# Editing a minibinder against a Rhizobium MurR/RpiR regulator

The target is a MurR/RpiR family transcriptional regulator from Rhizobium, possibly just one domain of it.

Target sequence: MDMIDIERSARPTTIKDLKGLVVSRTVVLPDQLKKVAQFAFERPEEMAFGTIKSISVSCGVAPQTVLRLAHAFGFNGFRDFKALFRAHLRNM

Starting binder: SEEEEEEEIEEYIDILFDIAMNGIKNGSLSEAASLIAKLMKAAGLSISVVERIAARFKKMYEGGNPEERKKIEKILKLLLKDFKKLQQ

Predicted starting complex, target first:
């Protein structure tokens, strides 16, 4: 139903939304998750086109840490988290 | 599976095409081509993806005026050049 989709769009949809969650302390990131978040904010293209493996190598973290960041920001998995960055690139 | 791989490649091409379109719209052809080439290399995509991006421009090219056609030609030439350079 379209109304349910509209309500779900209150979830983070932009990089600005993600940064806001961190600044407001709505999401508190341990050090390893901060590494991935910083990478994501600095290199959204790498998030949009990367895999859990390639991103984890770039950040120097375990692959599960990348998935944990997606969950910390409220996404069900990496695919939905990745979609935020793909939308960012499409609106540049 | 082969279906999942092709669907992922199609999504990459959608995003790369949108970057190319934005470059054409805002006059940033060189920057768009460079970003597309870097993303293709990072994702392990082959040069055949350039052909698929070019195919996405087919209707616009055929219906475009000479100026629009030149921009499409230029961004594709820049993309090929940048991608080939990254392969070396």
């Amino acid at each position: 139903m379209d109304m349910i989709d509209i309500e779900r769009s209150a979830r983070p949809t932009t990089i600005k939304d993600l940064k806001g969650l961190v600044v407001s302390r709505t999401v508190v990131l341990p050090d390893q998750l901060k590494k991935v978040a910083q990478f994501a904010f600095e290199r959204p293209e790498e998030m949009a086109f990367g895999t859990i493996k390639s991103i984890s190598v770039s950040c120097g973290v375990a692959p599960q840490t990348v998935l944990r960041l997606a969950h910390a920001f409220g996404f069900n998995g990496f695919r939905d988290f990745k979609a935020l960055f793909r939308a960012h690139l499409r609106n540049m | 599976s082969e279906e999942e791989e092709e669907e992922e490649i199609e999504e990459y091409i959608d995003i790369l095409f949108d970057i190319a379109m934005n470059g054409i719209k805002n006059g940033s052809l060189s920057e768009a081509a460079s970003l597309i080439a870097k993303l293709m290399k990072a994702a392990g995509l082959s040069i055949s993806v350039v052909e698929r991006i070019a195919a996405r421009f087919k209707k616009m090219y055929e219906g475009g005026n000479p100026e629009e056609r030149k921009k499409i030609e230029k961004i594709l030439k820049l993309l090929l050049k940048d991608f080939k350079k990254l392969q070396q």

Every structure and binding outcome here is a computer prediction rather than a measurement.

Round 1. The edit is Y12→Q, in the binder's first helix, where the tyrosine rests against target F49. The variant shows a large gain in predicted affinity and becomes the working design. Glutamine keeps the F49 contact, while binder E8 picks up a salt bridge to target K82 and several other contacts rearrange. A slimmer, more flexible side chain may let the helix settle more comfortably beside F49.

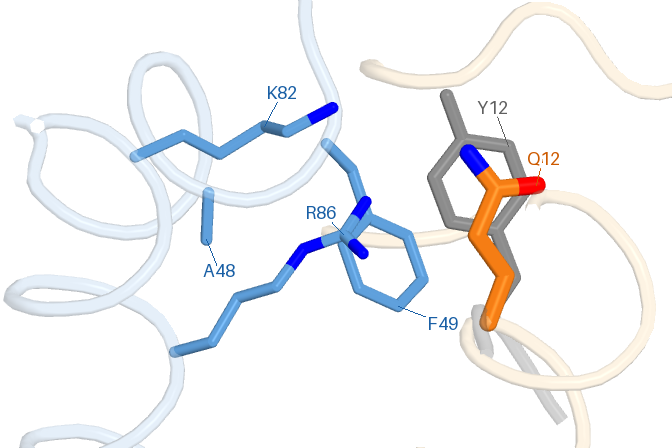
Y12→Q near target F49, K82 and R86, with the old side chain in gray, the new one in orange and target residues in blue. Here and below, any dashes link polar atoms that lie close in one sampled model; a bond that most other predictions lack is treated as absent in the text.

Round 2. A42→V changes a residue in the second helix that touches target E46 and F49. The prediction classes it as affinity-enhancing, and it is carried forward. Valine meets the same residues, and binder K38 now forms a salt bridge with target E45. The extra methyl groups probably fill the space beside the F49 ring better than alanine does.

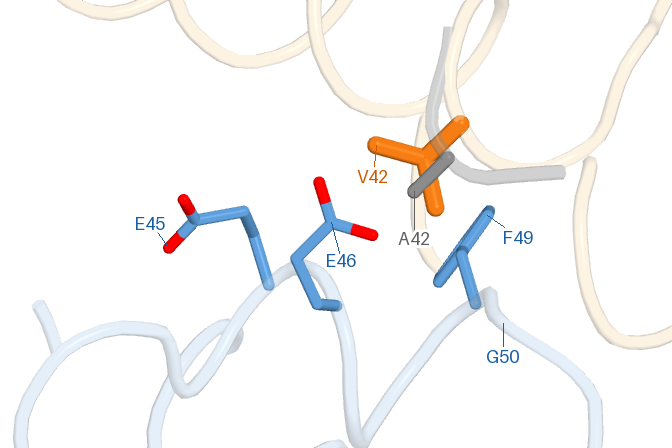
A42→V with target E45, E46, F49 and G50.

Round 3. L39→I alters a second-helix leucine that lies against target E45, F49 and L89. The substitution is predicted to be about neutral for affinity, so leucine stays. Isoleucine holds on to E45 and F49 but loses L89. With the same size and a similarly oily character, it seems to be an adequate stand-in.

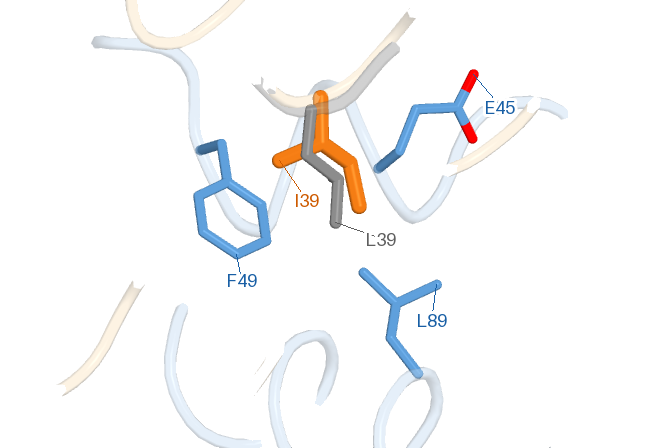
L39→I with target E45, F49 and L89.

Round 4. Q12→Y replaces the glutamine that contacts target F49. Judged against the working design, it gives much weaker predicted binding and is dropped. Tyrosine touches both F49 and target R86, but the salt bridge from binder E8 to target K82 disappears. This mirrors round 1 and suggests that the bulky ring fits poorly here, even though it reaches more of the target.

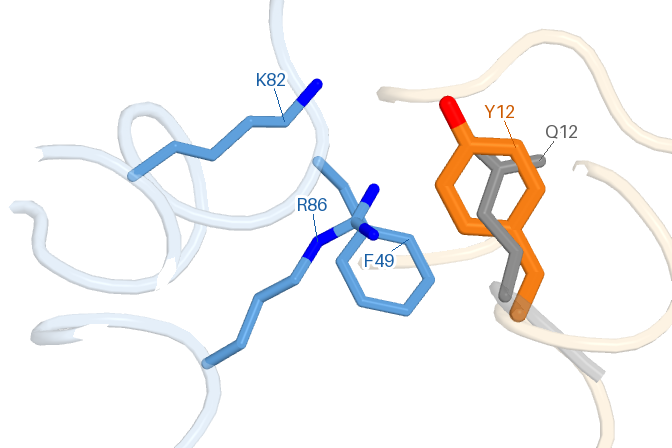
Q12→Y with target F49, K82 and R86.

Round 5. L39→V shortens the side chain that meets target E45, F49 and L89. Predicted affinity declines from the working design, and the edit is discarded. Valine reaches only F49. Binder L16 loses its own contact with that ring, and the salt bridges from binder E8 and K38 to target K82 and E45 vanish. These losses may contribute, though they need not mean that the position requires a long side chain.

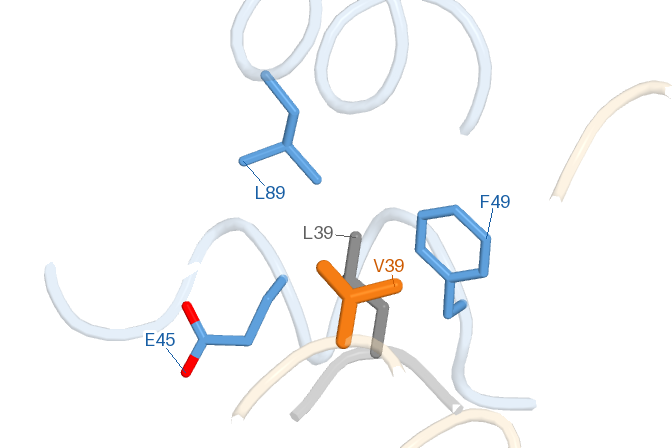
L39→V with target E45, F49 and L89.

Round 6. N26→R changes a first-helix residue that only grazes M92, at the end of the target chain. The variant comes out level in predicted affinity and is not kept. Arginine makes a hydrogen bond to the M92 backbone, and binder E11 gains a salt bridge to target R79. A bond to a chain end, which is likely to be mobile and exposed to water, may be worth little.

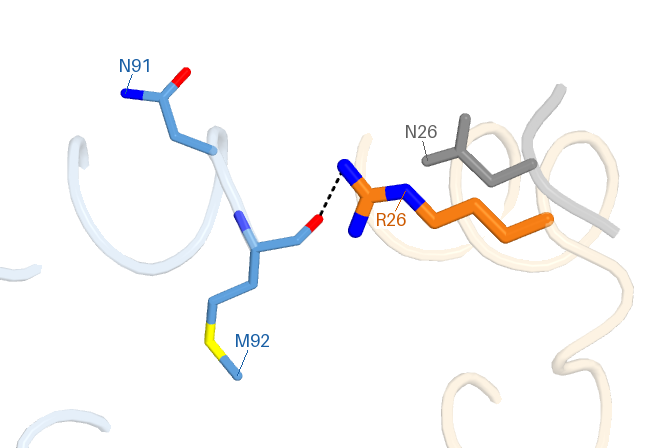
N26→R with target N91 and M92.

Round 7. L39→S puts a small polar residue in place of the leucine touching target E45, F49 and L89. It is classed as affinity-enhancing in the prediction and joins the working design. Serine touches only F49, and the E8 and K38 salt bridges to target K82 and E45 are lost. Meanwhile, binder L35 reaches target E45, and binder N22 and N26 gain contacts with target M92. Serine may let the helices reseat, but the contacts do not fully explain why it helps when valine, also smaller than leucine, hurts.

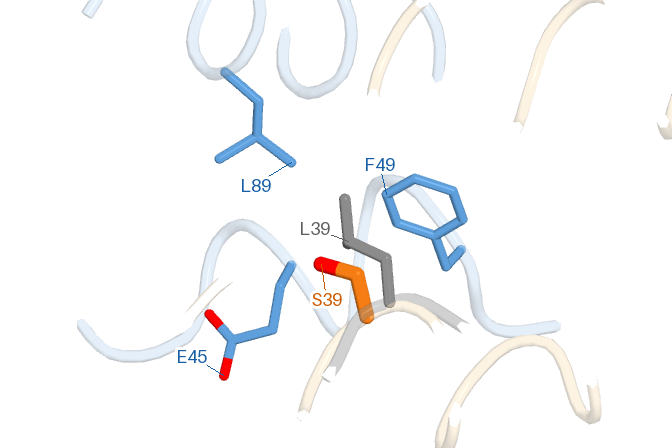
L39→S with target E45, F49 and L89.

Round 8. I15→H edits a first-helix isoleucine nestled among target F49, R86 and R90. The substitution sharply reduces predicted affinity, so isoleucine stays. Histidine touches R86 and hydrogen-bonds to R90, but leaves F49. The binder shifts on the target, and its N22 and N26 lose their backbone hydrogen bonds to target R90 and M92. The site probably needs a nonpolar side chain between the aromatic ring and the arginines' hydrocarbon stems.

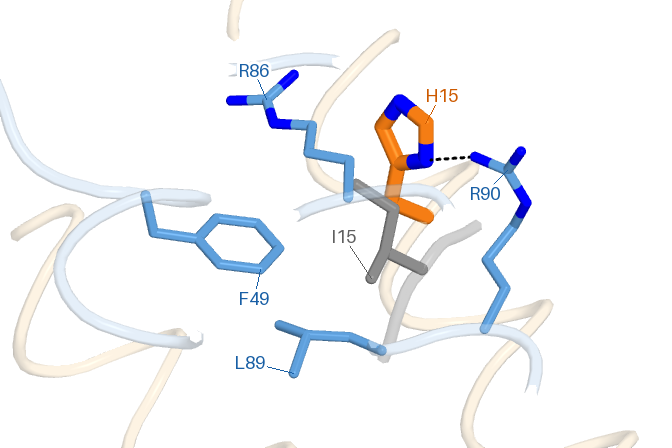
I15→H with target F49, R86, L89 and R90.

Round 9. E11→Y replaces a first-helix glutamate that forms a salt bridge with target R86. Compared with the working design, predicted binding is essentially unchanged, and the edit is set aside. Tyrosine lies against R86 instead. Arginine can partner an aromatic ring as well as an acid, so one interaction may simply substitute for the other.

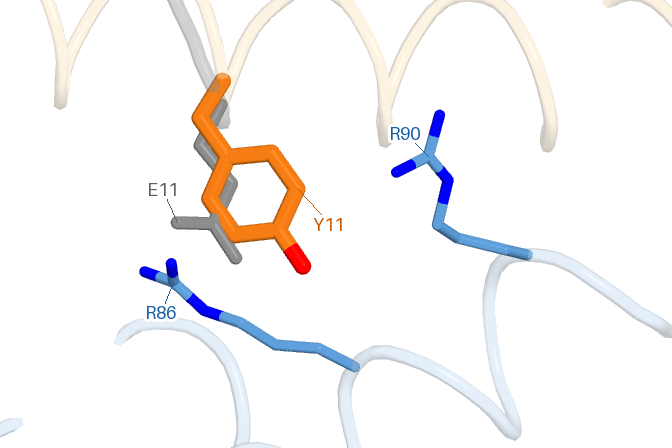
E11→Y with target R86 and R90.

Round 10. K38→Y changes a second-helix lysine that now only brushes target E45. Predicted affinity falls below that of the working design, and lysine is retained. Tyrosine touches target R43, E45 and E46 and hydrogen-bonds to R43 and E46, while binder L35 loses target L89. The added contacts do not explain the decline. One possibility is that a positive charge suits these glutamates even without a close pairing.

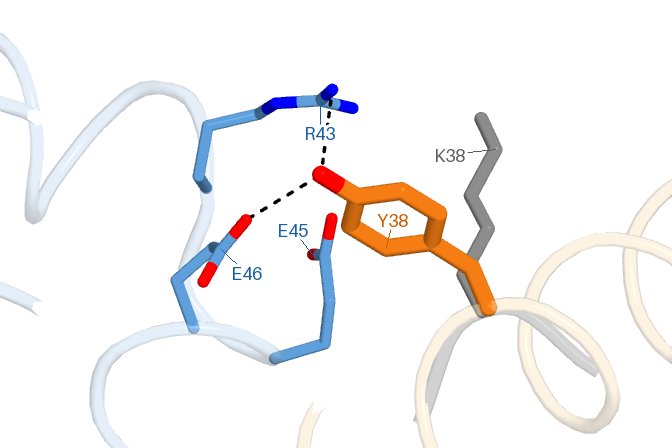
K38→Y with target R43, E45 and E46.

Round 11. L16→I alters a first-helix leucine that sits against target F49. The variant is on a par with the working design in predicted affinity and is not adopted. Isoleucine makes only glancing contact with F49, while binder I15 gains target L89 and binder K38 meets target E45. Staying hydrophobic may matter more here than pressing closely on the ring.

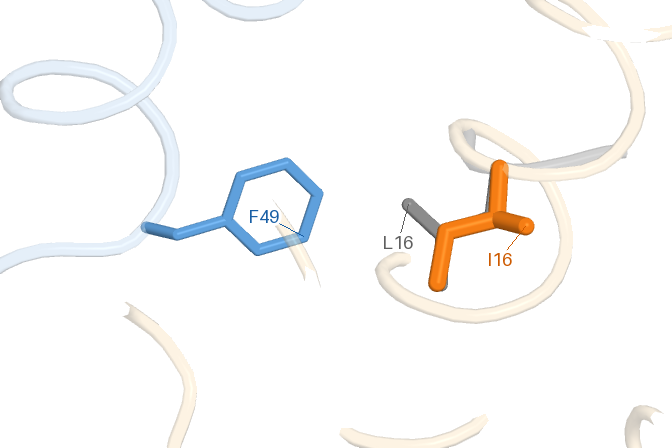
L16→I with target F49.

Round 12. N26→D swaps an amide for an acid at a residue that, since round 7, hydrogen-bonds to the backbone of target M92. The predicted class is affinity-neutral, and asparagine stays. Aspartate loses the bond and hardly reaches M92. As in round 6, a hydrogen bond at this edge appears to count for little.

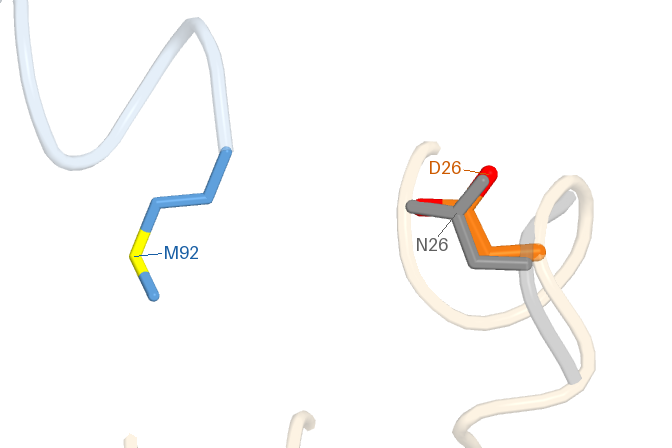
N26→D with target M92.

Round 13. D18→S replaces a first-helix aspartate that lies against target R90 and forms a salt bridge with it. The substitution is expected to leave affinity about the same and is not carried forward. Serine still touches R90 without the charge pairing, and binder I15 gains target L89. Exposed salt bridges compete with water, which may be why this one is dispensable.

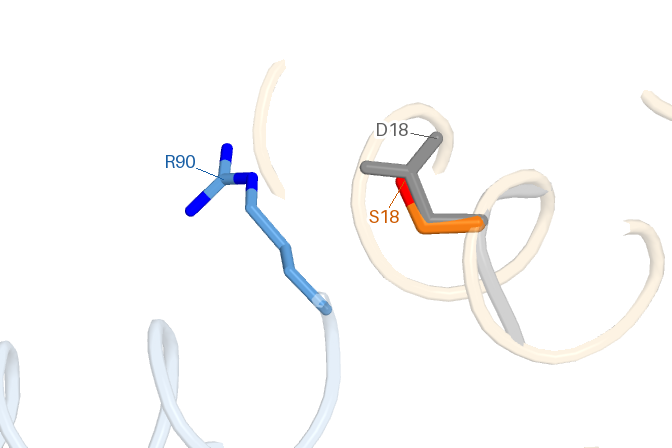
D18→S with target R90.

Round 14. L35→F enlarges a second-helix residue in contact with target E45, L89 and M92. Set against the working design, it gives weaker predicted binding, so leucine remains. Phenylalanine touches the same residues, but binder N22 loses its contact with M92. The rigid ring may crowd the end of the target chain, although the contacts offer only a hint of that.

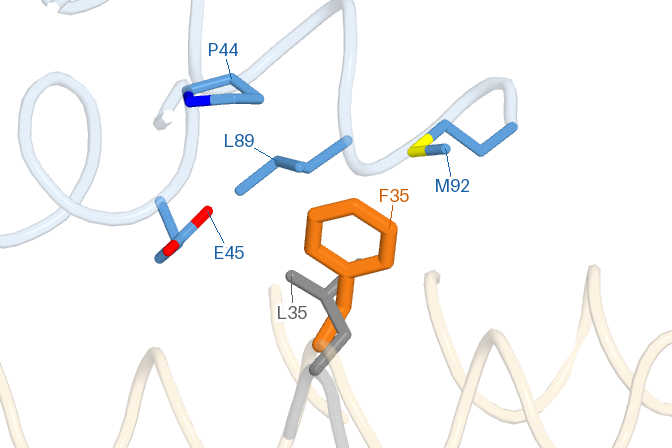
L35→F with target P44, E45, L89 and M92.

Round 15. I15→N puts an amide in place of the isoleucine among target F49, R86 and R90. Predicted affinity drops far below the working design, and the edit is rejected. Asparagine still touches F49 and R86 and hydrogen-bonds to R90, yet binder N22 and N26 again lose their bonds to the target backbone. Together with histidine, this suggests that a polar bond cannot repay the loss of isoleucine's hydrophobic bulk.

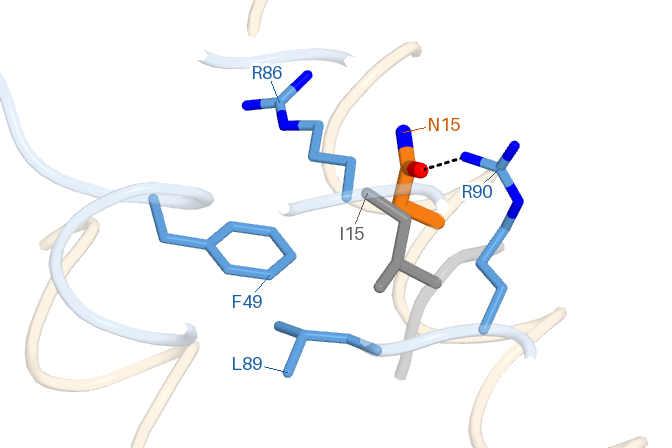
I15→N with target F49, R86, L89 and R90.

Round 16. L16→K introduces a positive charge where leucine meets target F49. The variant suffers a large loss in predicted affinity and is discarded. Lysine only skims F49, but so did isoleucine, at no real cost. The likelier problem is the charge itself, which may be partly buried near the ring or may disturb the packing of the binder's own helices.

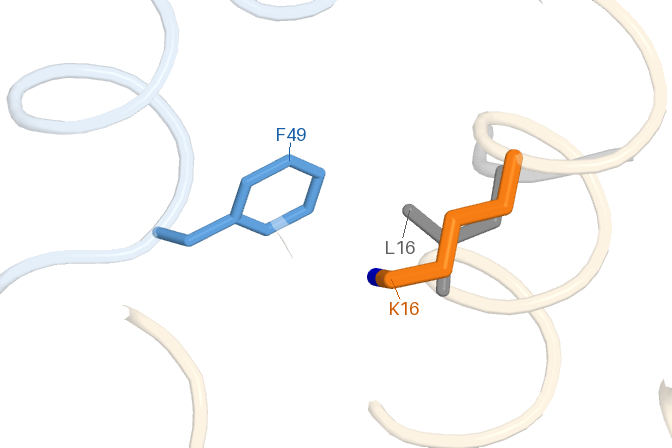
L16→K with target F49.

Round 17. E8→K reverses the charge of a first-helix residue that now forms a salt bridge with target R86. The prediction rates it affinity-neutral, and glutamate stays. Lysine makes no lasting contact with the target. It can probably point into the solvent, and the lost pairing seems to have contributed little.

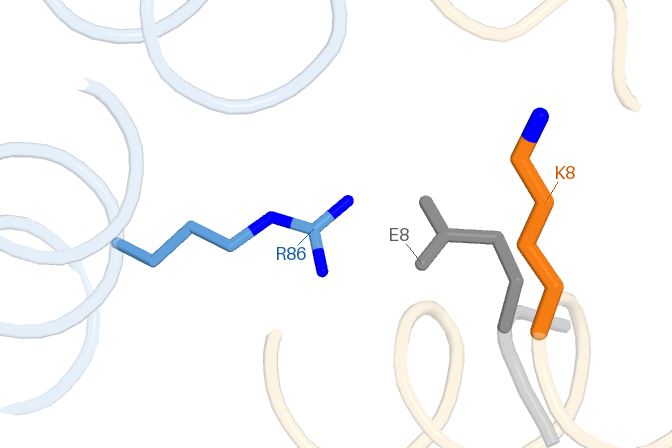
E8→K with target R86.

Round 18. N26→L replaces the asparagine that hydrogen-bonds to the backbone of target M92. The substitution has no appreciable effect on predicted affinity and is left out. Leucine cannot make that bond and has only slight contact with M92. Positive, negative and nonpolar replacements have all fared alike, which points to a peripheral, tolerant position.

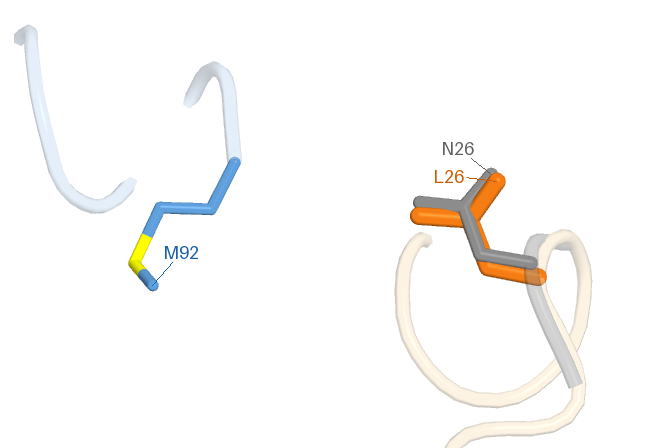
N26→L with target M92.

Round 19. S39→E lengthens the serine beside target F49 and gives it a negative charge. Relative to the working design, predicted binding is far weaker, and serine stays. The complex no longer has a reliably predicted arrangement, so no new contacts can be read from it. Plausibly, glutamate forces a charge against the hydrophobic F49 and L89 while repelling target E45.

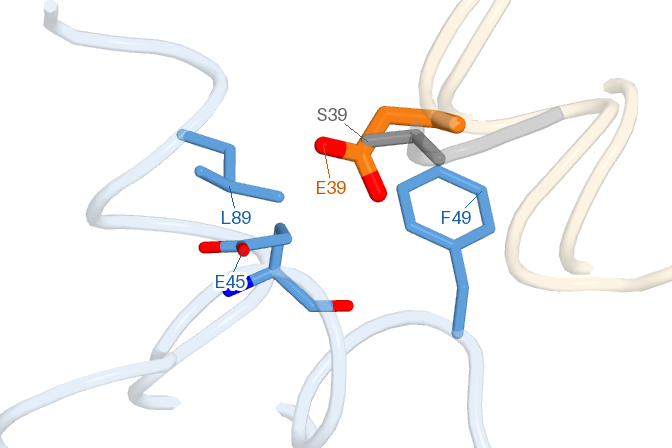
S39→E with target E45, F49 and L89.

The best design overall is the one reached in round 7, carrying Y12→Q, A42→V and L39→S. It is predicted to bind far better than the starting design, and its interface is modelled with confidence.

Final binder: SEEEEEEEIEEQIDILFDIAMNGIKNGSLSEAASLIAKSMKVAGLSISVVERIAARFKKMYEGGNPEERKKIEKILKLLLKDFKKLQQ

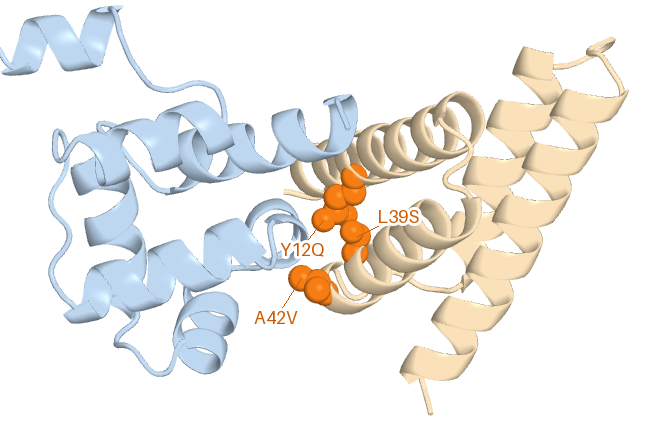
The whole final complex, with the target in pale blue, the binder in pale orange and the side chains that differ from the start as orange spheres.

What does this target want from a binder? The predictions favor a close, uncharged fit around target F49, which binder Q12, I15, L16, S39, V42 and A43 all touch. Position 15, which also spans target R86 and R90, does best with hydrophobic isoleucine, and position 16 accepts leucine or isoleucine. Glutamine is favored over tyrosine at 12, and valine over alanine at 42. At 39, serine leads, leucine and isoleucine follow, and valine trails them, so size alone is no guide. Nearby, the predictions prefer leucine to phenylalanine at 35 and lysine to tyrosine at 38.

The polar rim is more forgiving. Binder positions 8, 11, 18 and 26 can each give up a salt bridge or hydrogen bond with little predicted effect. Binder N22, which bonds to the backbone of target R90, was never edited, so its importance is untested. What the predictions most strongly advise against is a polar residue at 15, a charge such as lysine at 16 or glutamate at 39, and a bulky ring at 12, even when the new side chain adds contacts.